The target was an anti-sigma factor antagonist from Bacillota.

Target sequence: MGKMEETGIFEIREDCLLVHMPEEVDHHTTKSIRRLADHYLLDNRVQQIVFDFADTMFMDSSGIGLLSGRNARIACFGGRTIVINANPRIRKLLQIAGLQDQVCIMDEI

Starting minibinder sequence: MSIEEAKRILEEAKRVIERGPPSPSDVEPLKRAAGLVAALQGLPAEEAREGLERRLEELRRKRSEEQLEALLELLAERIEDVLEELEAEEAAQ

Predicted starting complex, target first:
């Protein structure tokens, strides 16, 4: 029997799904993150998705697509996407992609 | 569970979704598929079944047709991902 609870990468606090992003956010790492996020999006307990970039050094277009796609989906359910701990490089990528006006960027929740 | 049985459960859920808004009798096939998708992706199956049921009931109560459609599209996309993996696995045998 596998683990019944997720530790280290995902946690749920009240109505918020906290996703700890990896050091590199690329095509490989975004597959499992997408699947896990979508799993929790089927549940009405999740009204907010928080992407925590504290350890993230690099993100490519796959990561932008992940954020954009998850934001569009949770918005359909009236929810929000939040980005925390993004360093200046990640913030710049979000700005270039136009996501800064779609998601809430803050230092912590 | 065999690949053939898994595909049958997932295809049944796809047919339910394609028919339009689910009736109360349609909930069980959808829950079964949601649980199976979660299990095959290494995620908690019971959590997926219960979560889908709660969300379907909430959206039906609110008569939120657009959000119900979005939820079913999400489930259909997850089902298709797994069906593609199962077919690839079957072909590799």
């Amino acid at each position: 029997m596998g683990k019944m609870e997720e530790t280290g990468i995902f946690e749920i606090r009240e109505d918020c799904l906290l996703v700890h992003m990896p050091e590199e956010v690329d095509h490989h790492t975004t597959k499992s993150i997408r699947r896990l996020a979508d799993h929790y999006l089927l549940d009405n307990r999740v009204q907010q998705i928080v992407f925590d970039f504290a350890d993230t050094m690099f993100m490519d277009s796959s990561g932008i697509g992940l954020l954009s796609g998850r934001n569009a989906r949770i918005a359909c359910f009236g929810g929000r996407t939040i980005v925390i701990n993004a360093n200046p490089r990640i913030r710049k990528l979000l700005q270039i992609a136009g996501l800064q006006d779609q998601v809430c960027i803050m230092d912590e929740i | 569970m065999s690949i053939e049985e898994a595909k049958r459960i997932l295809e049944e859920a796809k047919r339910v979704i394609e028919r339009g808004p689910p009736s109360p009798s349609d909930v069980e096939p959808l829950k079964r598929a949601a649980g199976l998708v979660a299990a095959l992706q290494g995620l908690p199956a019971e959590e997926a079944r219960e979560g889908l049921e709660r969300r379907l009931e909430e959206l039906r109560r609110k008569r939120s047709e657009e959000q119900l459609e979005a939820l079913l599209e999400l489930l259909a996309e997850r089902i298709e991902d797994v069906l593609e993996e199962l077919e690839a696995e079957e072909a590799a045998q």

All structures and binding changes described here were computed, not measured.

The first mutant changed binder glutamine 41 to threonine in helix 2 and arginine 54 to glutamine in helix 3, and it ranked worse than the start, which remained the working design. Gln41 had rested against target Arg35, and Arg54 had formed a salt bridge with target Asp43. Neither shorter replacement kept a steady contact, so either loss could have mattered.

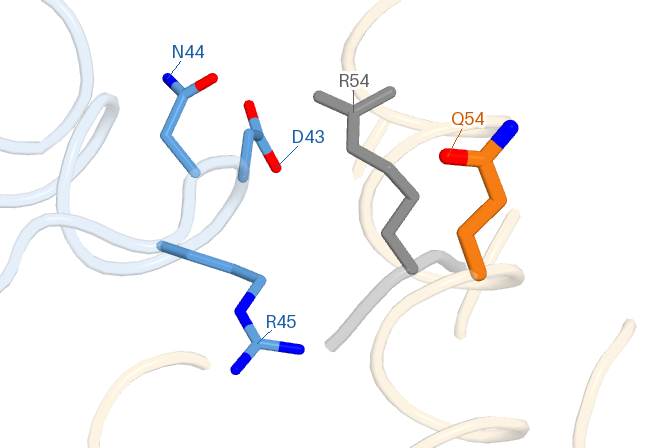
Arginine 54 to glutamine, with the old side chain gray, the new one orange, and target Asp43, Asn44 and Arg45 blue. Throughout, dashed lines are the polar contacts of just the one model drawn; only those that persist from model to model count as bonds in the text.

Changing glutamate 58 to histidine in helix 3 left predicted affinity about the same, and the substitution was not kept. A hydrogen bond to target Asn44 gave way to a glancing contact, suggesting that the bond contributed little.

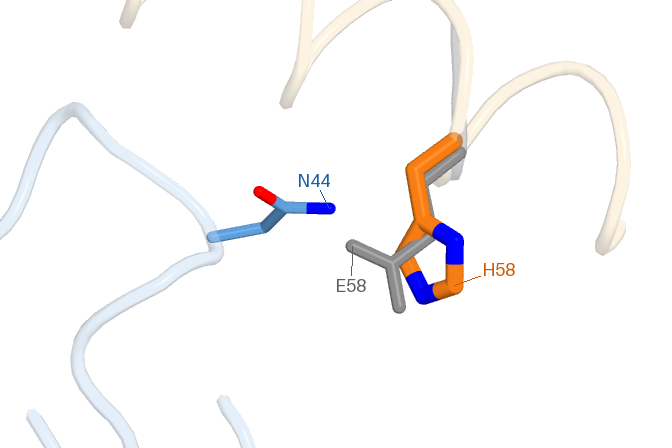
Glutamate 58 to histidine, beside target Asn44.

With glutamate 47 to lysine in helix 3 and alanine 70 to arginine in helix 4, predicted affinity was far lower. Glu47 had hydrogen-bonded to target His39 and paired with target Arg45, while Ala70 had sat against target Cys76 and Phe77. The mutant could not be placed reliably, so charge repulsion at one site and crowding at the other were only plausible explanations.

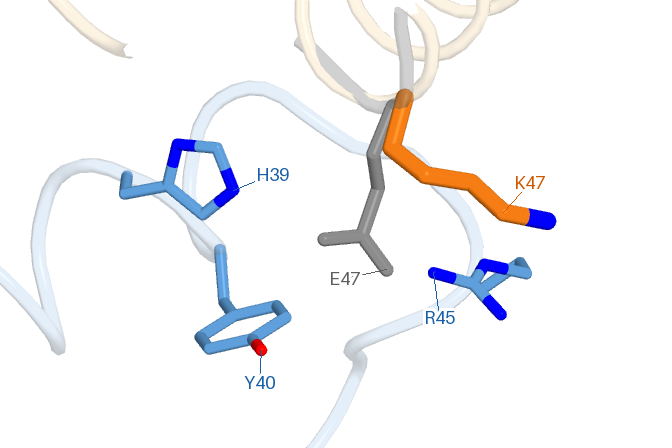
Glutamate 47 to lysine, overlaid on the earlier design's pose, with target His39, Tyr40 and Arg45.

Arginine 55 to methionine in helix 3, together with arginine 78 to glutamate in helix 4, ranked far worse. Arg55 had hydrogen-bonded to the target backbone at Leu41 and Asp43, and Arg78 had lain across target Asp38, His39 and Leu42. Methionine cannot donate those bonds, and glutamate might repel Asp38, but no trustworthy binding geometry emerged to support either idea.

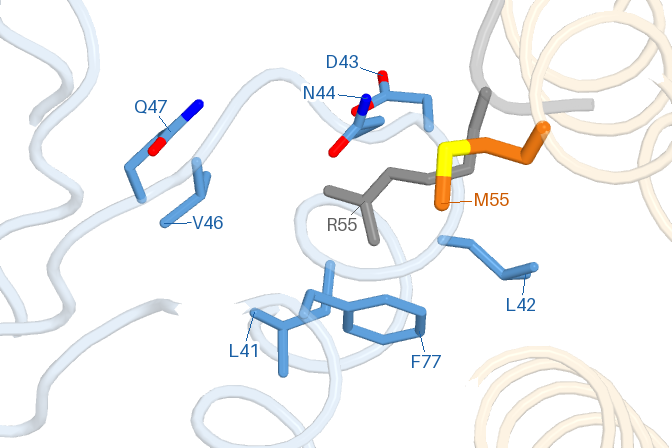
Arginine 55 to methionine, with target residues including Leu41, Asp43, Asn44 and Phe77.

Alanine 34 to lysine in helix 2, together with arginine 78 to valine in helix 4, ranked better and became the working design. Where Ala34 had made no steady contact, Lys34 hydrogen-bonded to target His39, lay against target Leu42 and formed a salt bridge with target Asp43. Val78 kept contact with target Asp38 and Leu42 but left His39. Nearby, binder Glu58 replaced Glu47 as the partner of target Arg45, and binder Arg54 lost its salt bridge. The gain could not be assigned to either substitution alone.

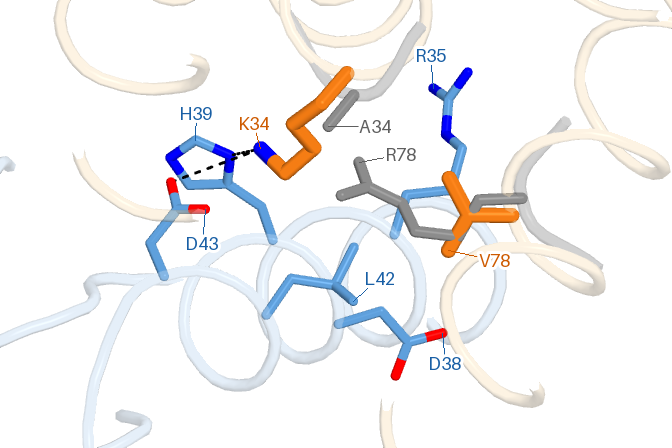
Arginine 78 to valine and alanine 34 to lysine, with target Arg35, Asp38, His39, Leu42 and Asp43.

The next mutant combined leucine 43 to phenylalanine, in the loop after helix 2, with glutamate 77 to asparagine in helix 4, and was expected to be a weaker binder. Phe43 kept the leucine's contacts with target Leu36 and His39 and added target Tyr40. Asn77, however, only grazed target Arg73, with which the glutamate had formed a salt bridge. That loss may have outweighed the extra packing, though the ring itself could also have been unfavorable.

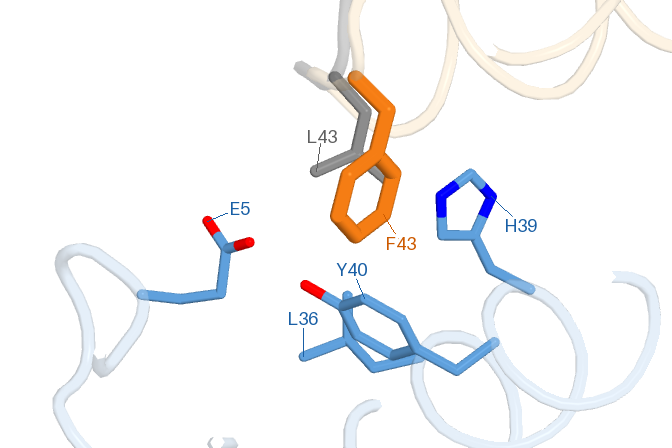
Leucine 43 to phenylalanine, with target Glu5, Leu36, His39 and Tyr40.

Leucine 75 to proline in helix 4 made the design far less likely to bind, by the model. Leu75 had packed against target Leu42, and the mutant had no dependable placement. Proline lacks the backbone hydrogen needed for helical bonding, so it probably disturbed a helix that carried much of the interface.

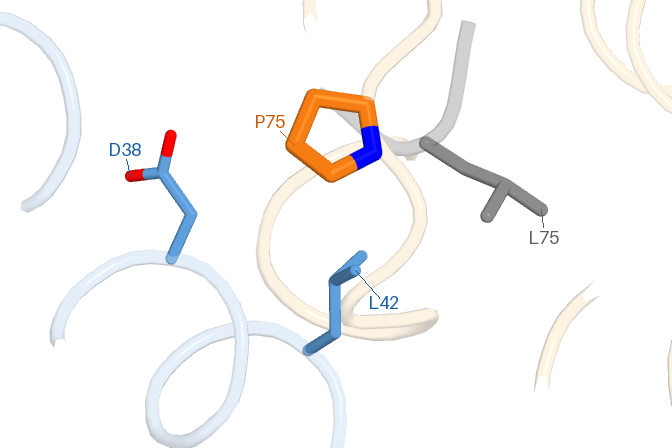
Leucine 75 to proline, overlaid on the earlier design's pose, with target Asp38 and Leu42.

Pairing alanine 48 to asparagine in helix 3 with glutamate 85 to glutamine in helix 4 lowered predicted affinity. Asn48 lost the alanine's faint contacts with target His39 and Asp43. Glu85 had formed salt bridges with target Lys31 and Arg35, whereas neutral Gln85 merely leaned on Arg35. The missing charge was a likely cause, although it was not tested alone, and binder Lys34 also lost its hydrogen bond.

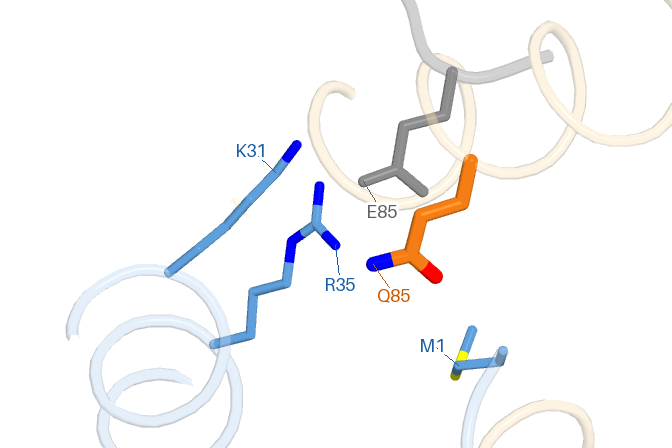
Glutamate 85 to glutamine, with target Met1, Lys31 and Arg35.

Glycine 51 to lysine in helix 3 ranked about level with the working design and was not adopted. Gly51 had just brushed target Leu42 and Asp43. The lysine settled against Asp43 without forming a salt bridge, and contacts lost elsewhere, including binder Glu58 with target Arg45, may have offset any benefit.

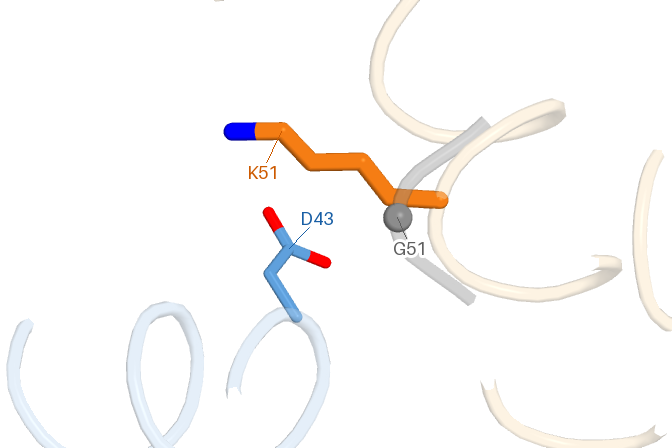
Glycine 51 to lysine, beside target Asp43.

Changing lysine 34 to serine in helix 2 made little difference to predicted affinity, so the lysine stayed. Its interactions with target His39, Leu42 and Asp43 shrank to a marginal touch on His39, while binder Glu47 regained target Arg45 from binder Glu58. Either such rearrangements compensated or the lysine's contacts were worth less than they looked. This hinted that Val78 had contributed to the earlier gain.

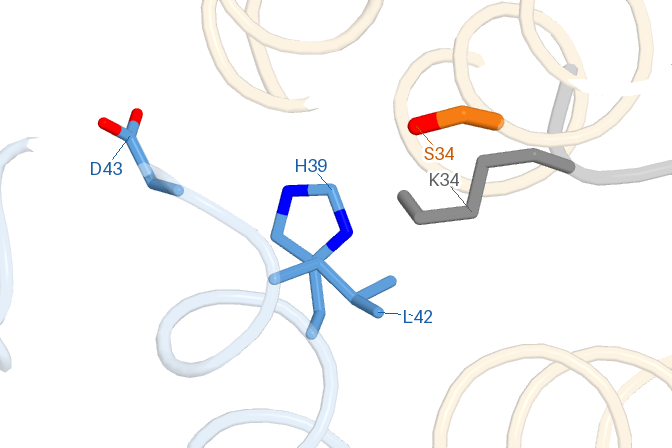
Lysine 34 to serine, with target His39, Leu42 and Asp43.

Changing glutamine 41 to aspartate in helix 2 raised predicted affinity, and this mutant became the working design. Gln41 had by then been only skimming target Arg35. Asp41 packed against target Arg35 and His39, forming a salt bridge with the former and a hydrogen bond with the latter. Binder Val37 also came against His39, while Val78 lost touch with target Leu42. A short acidic side chain appeared to suit this basic patch, supplying a charge that both glutamine and the earlier threonine lacked.

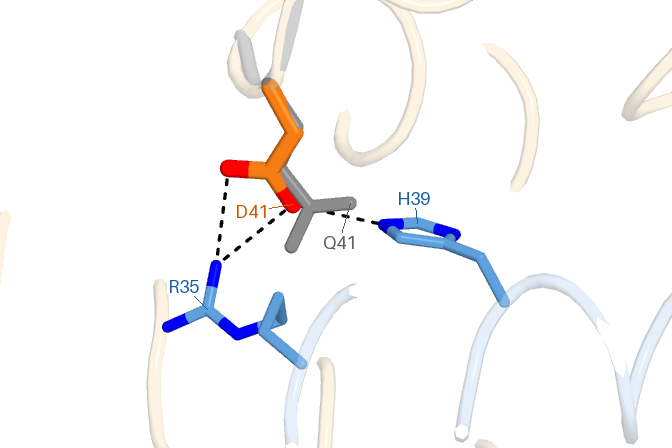
Glutamine 41 to aspartate, with target Arg35 and His39.

The mutant carrying leucine 52 to proline in helix 3 was expected to be a far weaker binder. Both residues scarcely reached target Leu42 and Asp43, so their own contacts did not explain the drop. Distortion of the helix seemed more likely, since binder Arg55, one turn along, lost its packing against target Asp43 and Arg45.

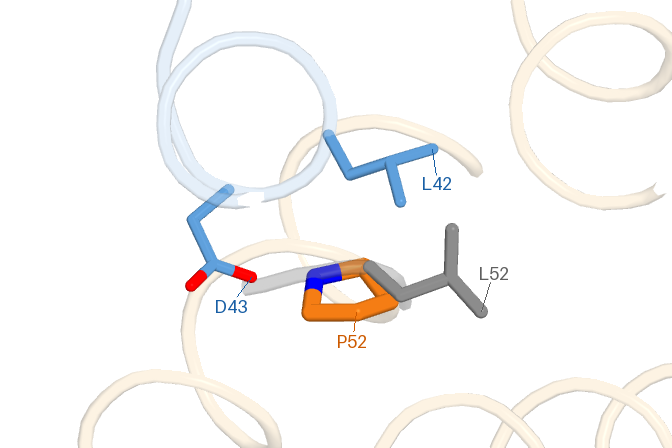
Leucine 52 to proline, with target Leu42 and Asp43.

Arginine 32 to glutamate in helix 2 left the ranking essentially unchanged and was not retained. Neither side chain engaged the target steadily, which probably explained why reversing the charge was tolerated.

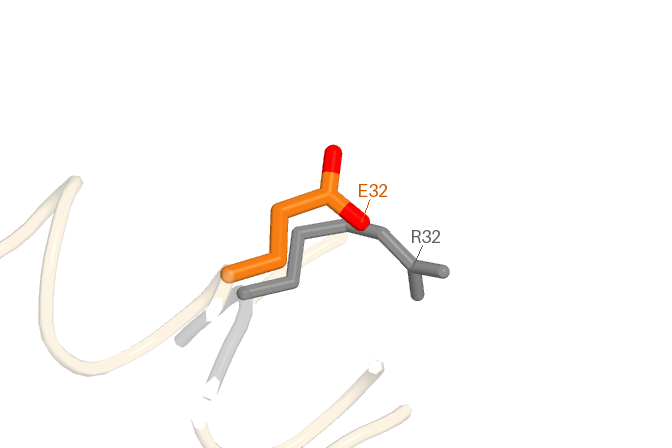
Arginine 32 to glutamate, with no target residue near enough to be drawn.

Glycine 51 to lysine, now made in the design containing Asp41, again gave about the same predicted affinity and was set aside. As before, a faint contact became packing against target Asp43, while binder Glu58 lost its salt bridge to target Arg45.

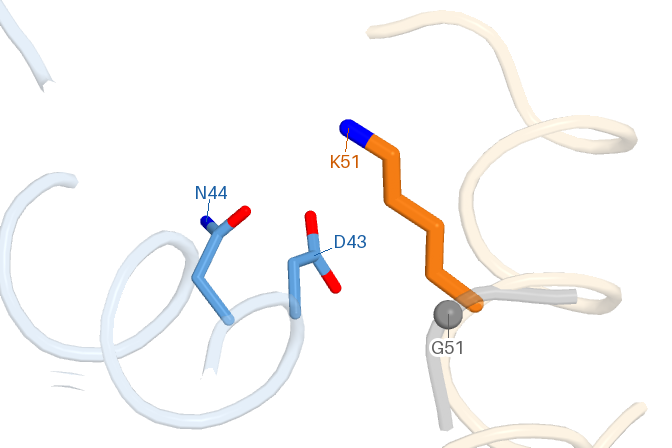
Glycine 51 to lysine, with target Asp43 and Asn44.

With serine 25 to glutamate in helix 2, the design was about as likely to bind, by the model, and the serine was kept. The position made no lasting target contact before or after, so the added charge apparently had no partner there.

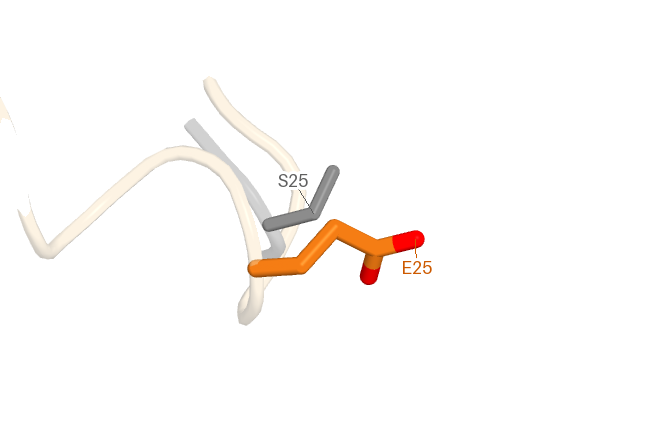
Serine 25 to glutamate, with no target residue within drawing distance.

Leucine 40 to histidine in helix 2, combined with glutamate 87 to arginine in helix 4, ranked much the same and was not carried forward. Neither original residue had held a steady target contact. His40 only just reached target Arg35 and Arg87 gained no partner, consistent with both lying outside the main interface.

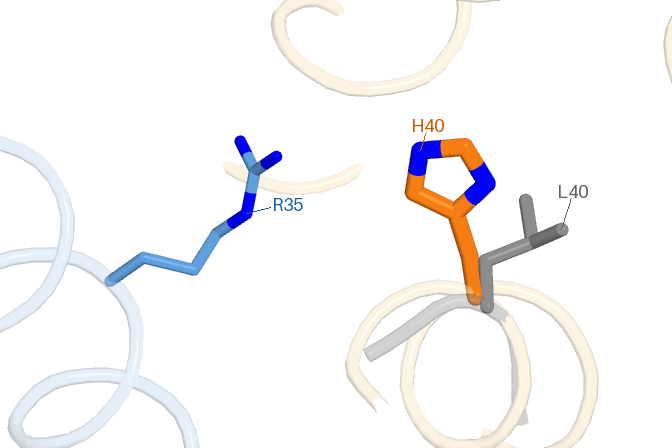
Leucine 40 to histidine, beside target Arg35.

The best design overall carried alanine 34 to lysine, glutamine 41 to aspartate and arginine 78 to valine. It ranked far better than the start, and its interface was predicted with confidence.

Final sequence: MSIEEAKRILEEAKRVIERGPPSPSDVEPLKRAKGLVAALDGLPAEEAREGLERRLEELRRKRSEEQLEALLELLAEVIEDVLEELEAEEAAQ

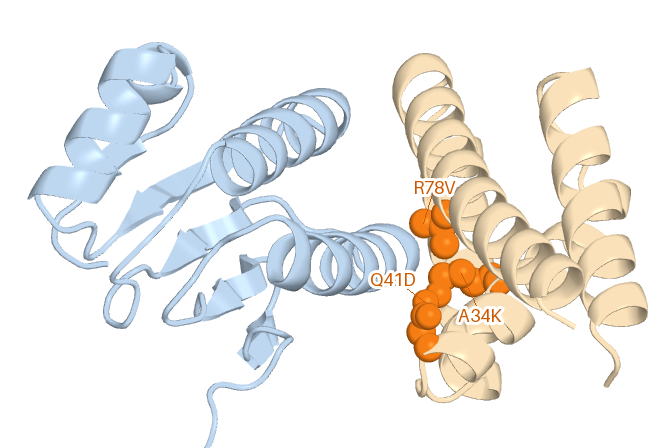
The whole final complex, with the target pale blue, the binder pale orange, and side chains that differ from the start as orange spheres.

Taken together, the predictions favored a hydrophobic center bordered by complementary charges. In the best design, binder Ala70, Leu71, Leu74 and Leu75 covered the target surface around Leu41, Leu42, Cys76 and Phe77, while binder Val37 and Leu43 met target His39. Acidic binder residues faced the target's arginines: Asp41 and Glu85 at Arg35, Asp81 at Arg34, Glu77 at Arg73 and Glu58 at Arg45. Aspartate at 41 had the clearest support, as the only single substitution that ranked better. The evidence for acids at 77 and 85 came from double mutants, and Glu58 was replaceable in the starting design.

The favored binder also kept Arg55 and Gln67 for hydrogen bonds to the target backbone, and had valine at 78 with either lysine or serine at 34. Substitutions at binder positions 25, 32, 40, 51 and 87 offered no clear gain. The predictions went most strongly against proline within helices 3 and 4, and against the pairings of lysine 47 with arginine 70 and methionine 55 with glutamate 78.